Substitutions in a minibinder against a Nostoc DUF4326 domain-containing protein

Target, from an unclassified Nostoc (possibly one domain of the protein): MSELITVASQRDLQSDKEYINIRVDGASVLSNPFDFTDQSSRDKACDAYAEWLILNMQTALTADTFIHVSLEKWILQGLSISQKYKNPHVQDVARQLKLLLGLLQCGQKLKLICSCRQSDERVRCHADSIKLALEKMYQHHHRLQNIA

Starting minibinder, 89 residues: GEEKLEEAIEKARERFLKLFFGIKIPEDGYVVVVLADFTGDNIEIYVIPVENEEDAKKLIKAYLRLEIKKTDDPSIIRALKALLEFLDQ

The predicted pose of the binder on its target:
């Protein structure tokens, strides 16, 4: 099956009528809060992002107020916070993922675009974590339909 | 009749005038699509950056298709489909 969700660099963007190119950096509520300067800090930032994303989704399930995920845990671990970090509410993050999931469930293919992948090299990017989260949510929804 | 169709169009226009618009941001080289839903008790706002105006149009159309699947009201479905045709122009 053609991939429903792919990750691409802005530099390597190809025209494909079937895909919508969704930015997940800059103004996106899904942008990575963590800075990095080399491969080691990139790995740590991507690991932290994956945890951060899960915490937003989990907290949104139980919170009915405007709450942010605290970054203190990762700051104490030595990670740097981006000066451009928007500090989104957990509900904004969850709503954005749920919208993207709804589009995928309707058969729309998505490309997740970020500038942190500046070459054709296979370097980690927080977009990988977003893709994985959407894939897991998509597969979970599919299993529920089959069980019921 | 035409009066029923005009009423359906008005309902859809009110909903979709409140649901989405695109804003081009020239300095950053991408387009931000803002979808705002004021039809319920809660205001839901989506801010979705995309690469260009073509992607913004695709996103709005994909969102309209999602909304069509959520409703069984024939007049709303007809209005949403009319908006899809308009966007194809």
């Amino acid at each position: 099956m053609s991939e429903l969700i792919t990750v691409a660099s802005q530099r390597d963007l190809q025209s494909d009528k079937e895909y919508i190119n969704i930015r997940v950096d800059g103004a996106s509520v899904l942008s990575n809060p963590f800075d990095f300067t080399d491969q080691s800090s990139r790995d740590k930032a991507c690991d932290a992002y994956a945890e951060w994303l899960i915490l937003n989704m989990q907290t949104a399930l139980t919170a009915d107020t405007f709450i942010h995920v605290s970054l203190e845990k990762w700051i104490l671990q030595g990670l740097s916070i981006s000066q451009k970090y928007k500090n989104p509410h957990v509900q904004d993050v969850a709503r954005q993922l749920k919208l993207l999931l709804g589009l995928l469930q309707c058969g729309q293919k998505l490309k997740l675009i970020c500038s942190c992948r500046q070459s054709d090299e296979r370097v980690r990017c927080h977009a990988d974590s977003i893709k994985l989260a959407l894939e897991k949510m998509y597969q979970h929804h599919h299993r529920l339909q089959n069980i019921a | 009749g035409e009066e029923k169709l005009e009423e359906a169009i008005e309902k859809a226009r009110e909903r979709f005038l409140k649901l989405f618009f695109g804003i081009k941001i020239p300095e950053d080289g991408y387009v931000v699509v803002v979808l705002a839903d004021f039809t319920g008790d809660n205001i839901e706002i989506y801010v979705i950056p995309v690469e260009n105006e073509e992607d913004a149009k695709k996103l709005i159309k994909a969102y309209l298709r999602l909304e069509i699947k959520k409703t069984d009201d024939p007049s709303i479905i007809r209005a949403l489909k009319a908006l899809l045709e308009f966007l194809d122009q």

The site comprises a target strand (Y19 to R23), its flanking loops and a helix face running from R95 to C106. The starting binder meets it mainly with strand 3, the following loop and helix 2. All structures and binding outcomes here come from computation, not measurement. Below, residues belong to the binder unless labelled as the target's.

Trial 1. D55E+L59V+Y63L alters helix 2, where D55 hydrogen-bonds to the backbone and side chain of target N21, L59 touches target I20, and Y63 touches target L99. The set is predicted to diminish binding sharply, and no reliable complex emerges. A longer acid and two smaller nonpolar side chains may spoil the fit of this helix.

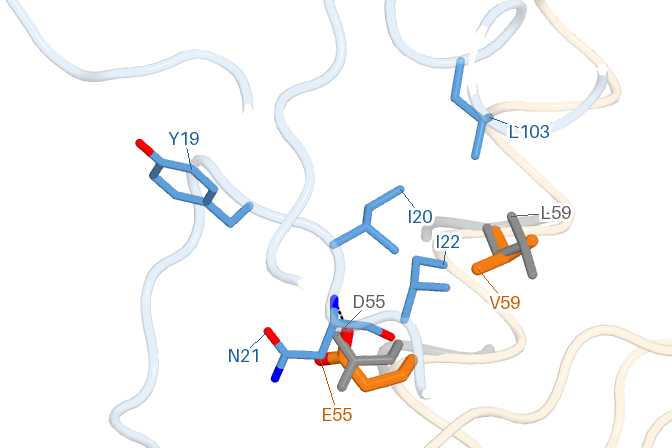
D55E and L59V near target I20, N21 and I22, with old side chains gray, new ones orange and target residues blue. Each close-up shows one of several predicted models, with close polar atoms joined by dashes; the description keeps to bonds found in a majority of the models.

Trial 2. In E51W+D55A+R65E, loop residue E51 starts with a salt bridge to target R23 and a backbone bond to target N21. D55 also bonds to target N21, and R65 grazes target Q108. Predicted binding falls steeply, leaving the binder's placement uncertain. Removing both acids plausibly costs polar anchoring along the target strand.

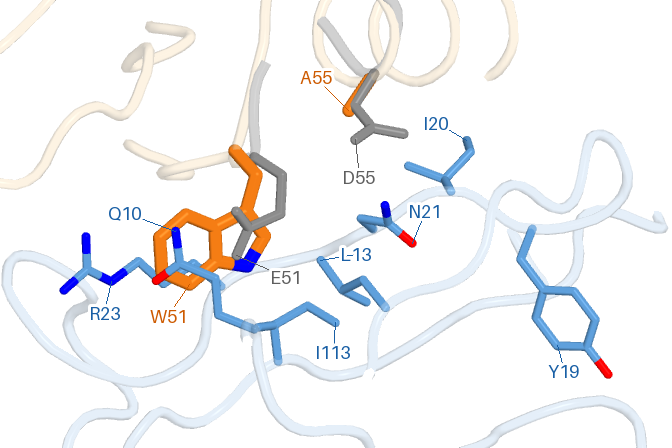
E51W and D55A beside target L13, N21 and R23.

Trial 3. I48T+P49S+D55Q changes D55 and two strand 3 residues: I48, against target I22 and L99, and P49, whose backbone pairs with target R23. Binding is predicted to diminish greatly. No dependable arrangement results, perhaps because small polar side chains replace nonpolar packing just as the acid is lost.

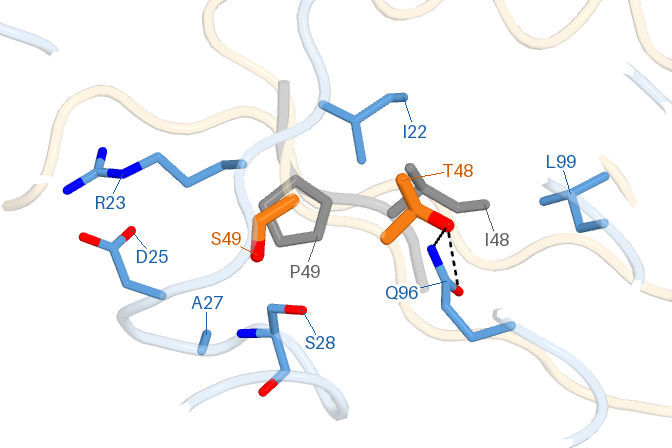
P49S and I48T with target I22, R23, S28 and L99.

Trial 4. I45F+A62M+L66M replaces I45, which skims target R95, A62, against target Q108, and L66, against target G102 and C106. The combination is predicted to diminish binding. M62 adds target C106 and M66 adds target L99 and L103, while F45 has no lasting partner. The wider packing does not explain the decline.

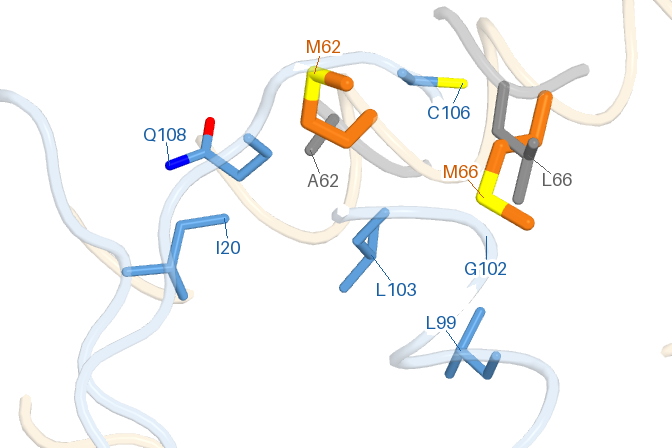
L66M and A62M facing target L99, L103, C106 and Q108.

Trial 5. E44K+D55A+A62M involves residues touching target R95, N21 and Q108, respectively. A large loss of binding is predicted, with no credible docked structure. Lysine may repel target R95, and alanine cannot make the aspartate's side-chain hydrogen bonds.

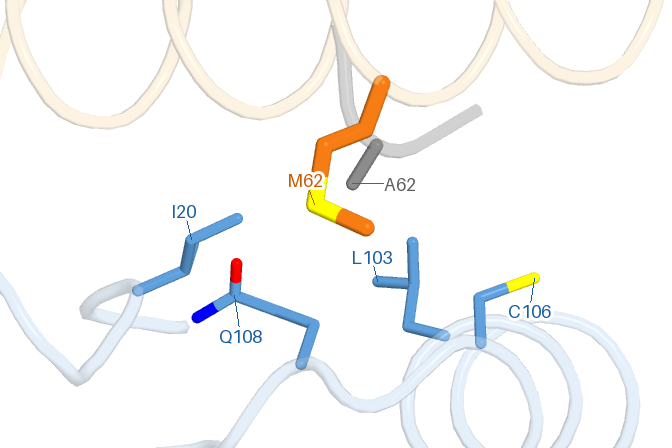
A62M among target I20, L103, C106 and Q108.

Trial 6. D55N+K58R+R65Q varies D55, the peripheral R65, and K58, which hydrogen-bonds to the backbone of target D16, K17 and Y19. Modelled binding diminishes. Of the hydrogen bonds, N55 keeps only that to the backbone of target N21, and R58 only that to target Y19. Even close chemical relatives seem unable to reproduce this network.

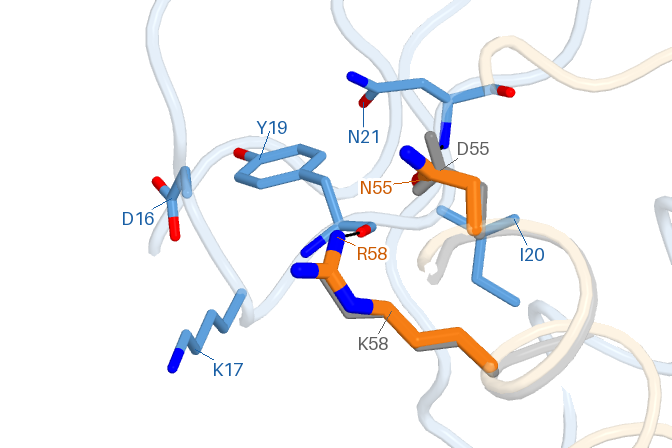
K58R and D55N near target D16, K17, Y19 and N21.

Trial 7. E27K+Y30T+E44I replaces E27, a loop residue without stable contact, Y30 of strand 2, which lies on target R23 and A27 and bonds to the latter's backbone, and E44, against target R95. These substitutions are predicted to boost binding, and the variant succeeds the starting design as the reference. K27 has no regular partner, and T30 and I44 only brush target R23 and R95, respectively. The contacts leave the gain unexplained.

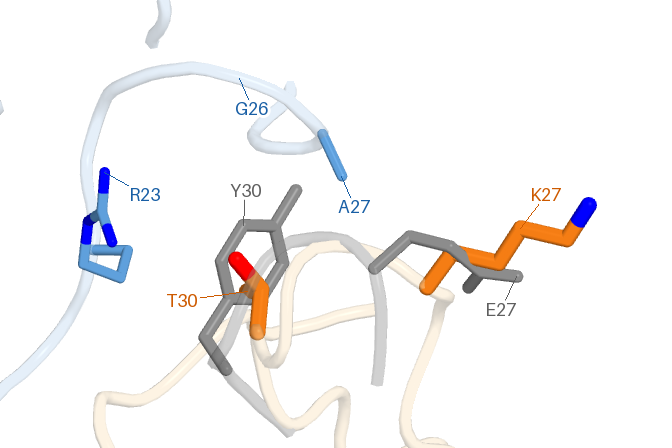
Y30T and E27K beside target R23, G26 and A27.

Trial 8. V50E+R65V+L66I affects V50, lightly touching target N21 to R23, R65, near target Q108, and L66, on target G102 and C106. Predicted binding drops far below that of the reference, and the binder cannot be placed reliably. A charge beside nonpolar target I22 may be costly, and β-branched valine and isoleucine may weaken helix 2.

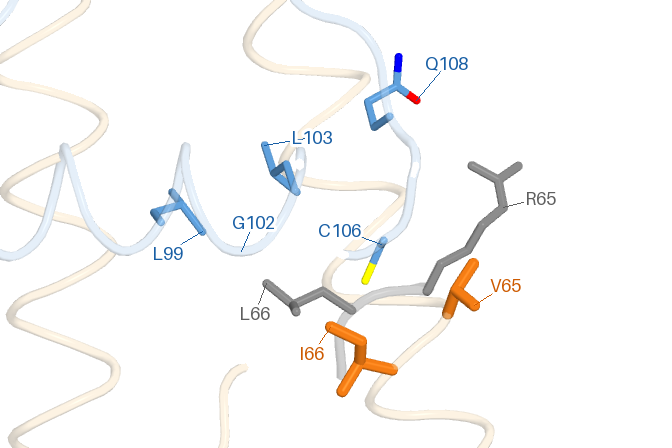
L66I and R65V, overlaid on the earlier design's pose, with target G102, C106 and Q108.

Trial 9. P49L+K58E+L66P alters P49, on target R23, K58, bonded to the backbone of target K17 and Y19, and L66, on the target helix. The trio is predicted to diminish binding severely and yields no trustworthy complex. Likely liabilities are a glutamate facing backbone carbonyls and a proline inside helix 2.

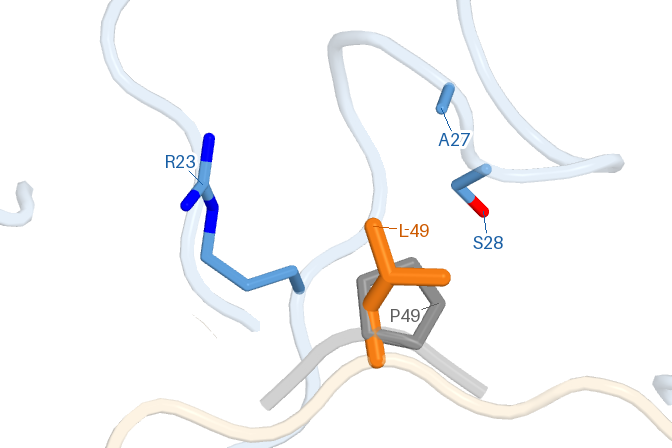
P49L with target R23, A27 and S28.

Trial 10. P26M+E51P+Y63F replaces the noncontacting P26, Y63, on target L99, and E51, which touches target L13 and I113 besides bonding to target N21 and R23. A boost in binding is predicted, making this the reference. F63 still meets target L99. P51 rests on target L13, N21 and R23 without the glutamate's bonds. Meanwhile, D28 takes up a salt bridge to target R23, V50 settles against target I22, and E54 hydrogen-bonds to target S15. Proline may stiffen the loop favorably, although its effect is not isolated.

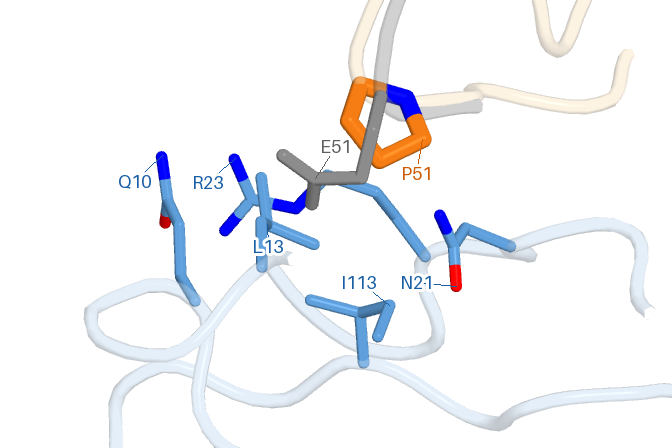
E51P among target L13, N21, R23 and I113.

Trial 11. R13N+E67Q+K69Q changes two residues without persistent contacts, along with K69, which leans on target C106. Predicted binding is essentially unchanged, and the reference stays. Q69 only grazes target C106, suggesting that this edge contact matters little.

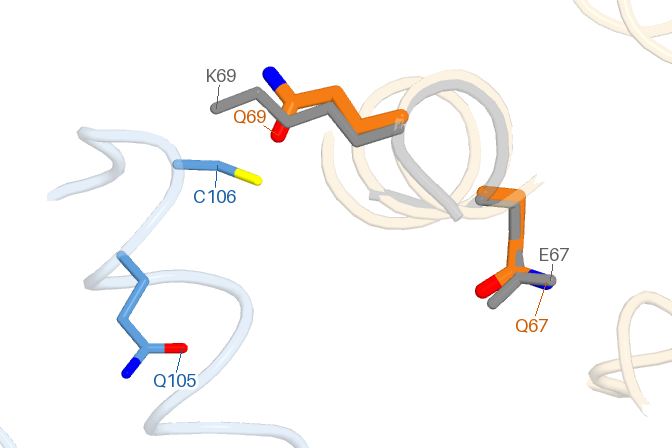
K69Q and E67Q near target Q105 and C106.

Trial 12. D28Q+E54R+D55Q replaces the acids that engage target R23, S15 and N21, respectively. Computed binding diminishes markedly. The salt bridge and the bond to target S15 disappear, and Q55 bonds to target N21 only at its backbone. These polar losses probably outweigh new packing by L59 and F63.

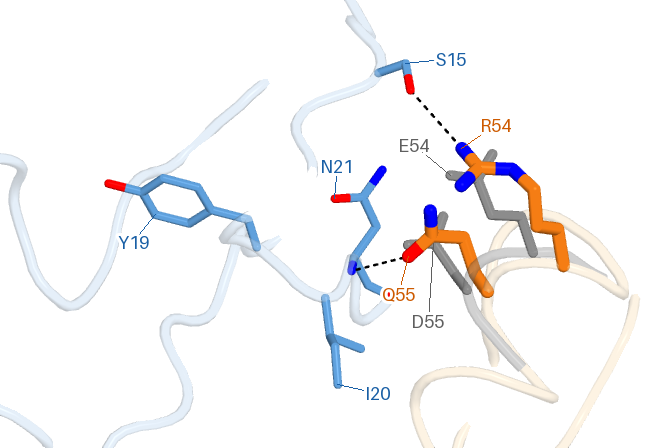
D55Q and E54R beside target S15 and N21.

Trial 13. L19P+V47P+P51E alters the noncontacting L19, V47, whose backbone bonds to target Q96, and P51, on target L13, N21 and R23. This is predicted to diminish binding. P47 keeps the backbone bond, and E51 regains its earlier bonds plus one to target Q10. However, D28 and T30 lose their bonds to target R23, and V50 leaves target I22. Prolines in helix 1 and strand 3 may also strain the fold, so the reversion cannot be blamed alone.

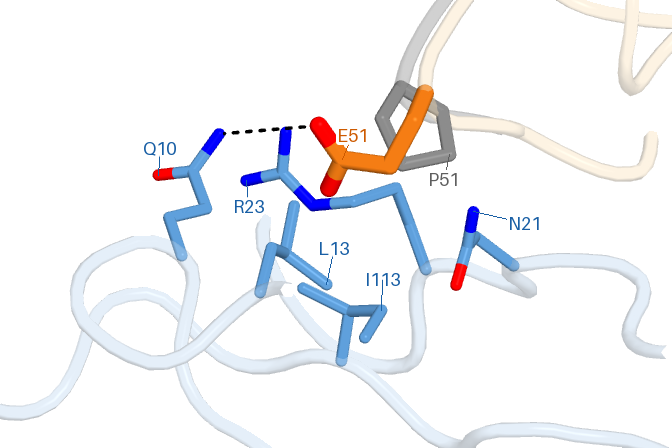
P51E with target Q10, L13, N21 and R23.

Trial 14. L35V+D55Y+A62I changes D55 and two marginal contacts, L35 near target L99 and A62 near target I20, L103 and Q108. Binding is expected to be far weaker, and no convincing bound arrangement appears. A bulky ring probably fits poorly where aspartate bonded to target N21.

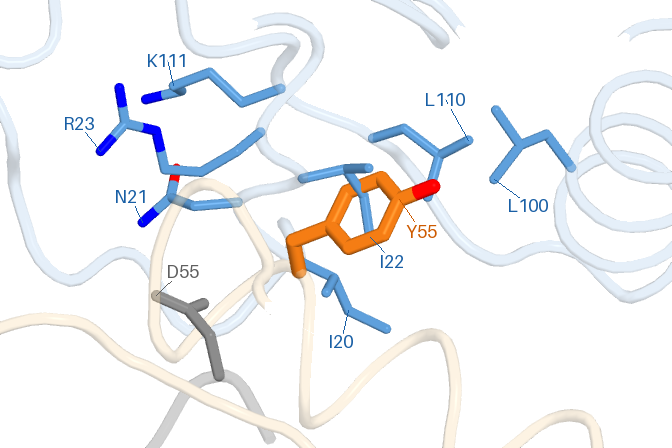
D55Y, overlaid on the earlier design's pose, with target I20, N21 and I22.

Trial 15. L35Y+P51L+D55E enlarges L35, near target L99, and P51 and D55, which both touch target N21. The result is a strongly diminished binding prediction. Y35 reaches target L99, L51 adds target I113, and E55 retains the hydrogen bonds, but D28, T30 and V50 lose their hold on target R23 and I22. The added bulk may shift the binder.

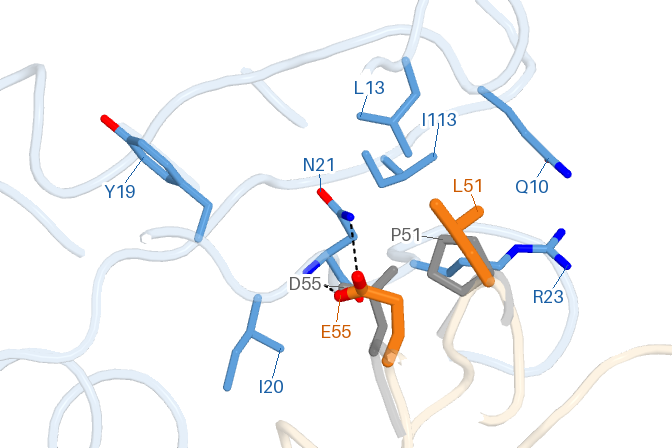
P51L and D55E near target L13, N21, R23 and I113.

Trial 16. Y46A+E54V+L59F replaces Y46, lying across target R95 and L99, E54, bonded to target S15, and L59, which skims target I20, I22 and L103. Together they are predicted to diminish binding. F59 packs against all three of those residues and target L99, but A46 and V54 retain little or no contact. The same D28, T30 and V50 interactions also vanish, so the losses apparently exceed any benefit from the new ring.

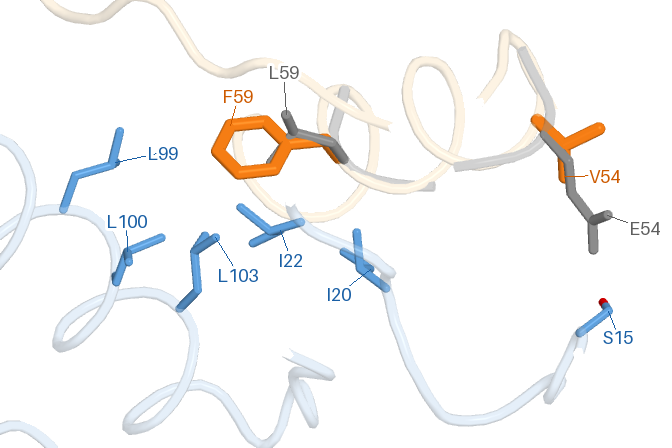
L59F and E54V with target S15, I20, I22, L99 and L103.

Trial 17. Y46D+V50N+D55K alters the partners of target R95 and L99, target I22, and target N21, in that order. Modelled binding falls heavily, with no well-defined complex. Polar groups facing nonpolar surfaces and a reversed charge at position 55 could all contribute.

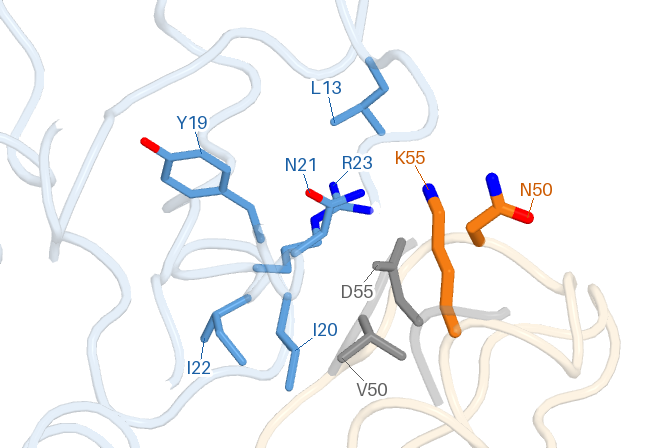
D55K and V50N beside target N21, I22 and R23.

Trial 18. I48V+D55E+A62V changes I48, on target I22 and L99, D55, on target N21, and the lightly engaged A62. Binding is predicted to diminish. V48 loses target L99, E55 keeps its hydrogen bonds, and V62 meets target I20. The D28, T30 and V50 interactions are again absent, suggesting that small size changes can disturb how the binder sits.

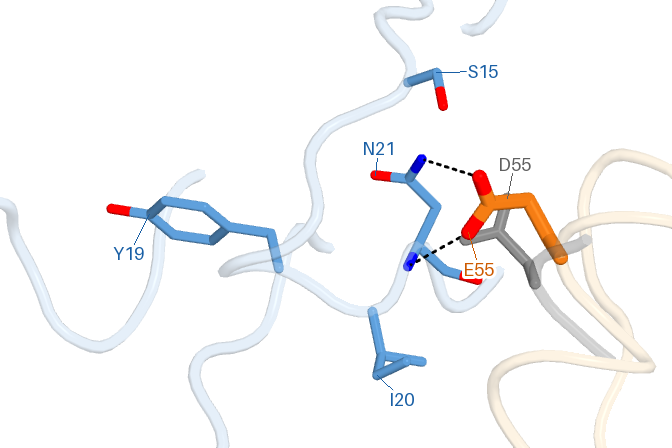
D55E near target S15, Y19, I20 and N21.

The best design is that of trial 10, which carries E27K+Y30T+E44I and P26M+E51P+Y63F: GEEKLEEAIEKARERFLKLFFGIKIMKDGTVVVVLADFTGDNIIIYVIPVPNEEDAKKLIKAFLRLEIKKTDDPSIIRALKALLEFLDQ

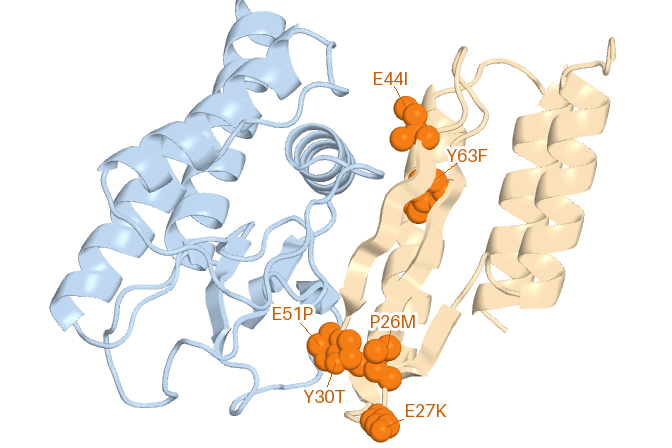
The final complex, with the target pale blue, the binder pale orange and side chains that differ from the start as orange spheres.

Along the target strand and its loops, the predictions favor precise polar contacts: aspartate at binder position 55 for target N21, lysine at 58 for the backbone of target D16 and Y19, E54 for target S15, and D28, T30 and the P49 backbone for target R23. Every variant replacing D55 has weaker predicted binding, even when glutamate preserves the hydrogen bonds, although each also carries other substitutions.

Elsewhere they favor closely fitted nonpolar packing: I48 and V50 on target I22, aromatic Y46 and F63 on target L99, L66 on target G102, L103 and C106, and a compact P51 by target L13. They disfavor polar or charged replacements at 46, 48 and 50, new prolines within helices or strand 3, and bulk that adds contacts at the expense of those with target I22 and R23. Because substitutions are always tested in groups, each single-position preference remains an inference.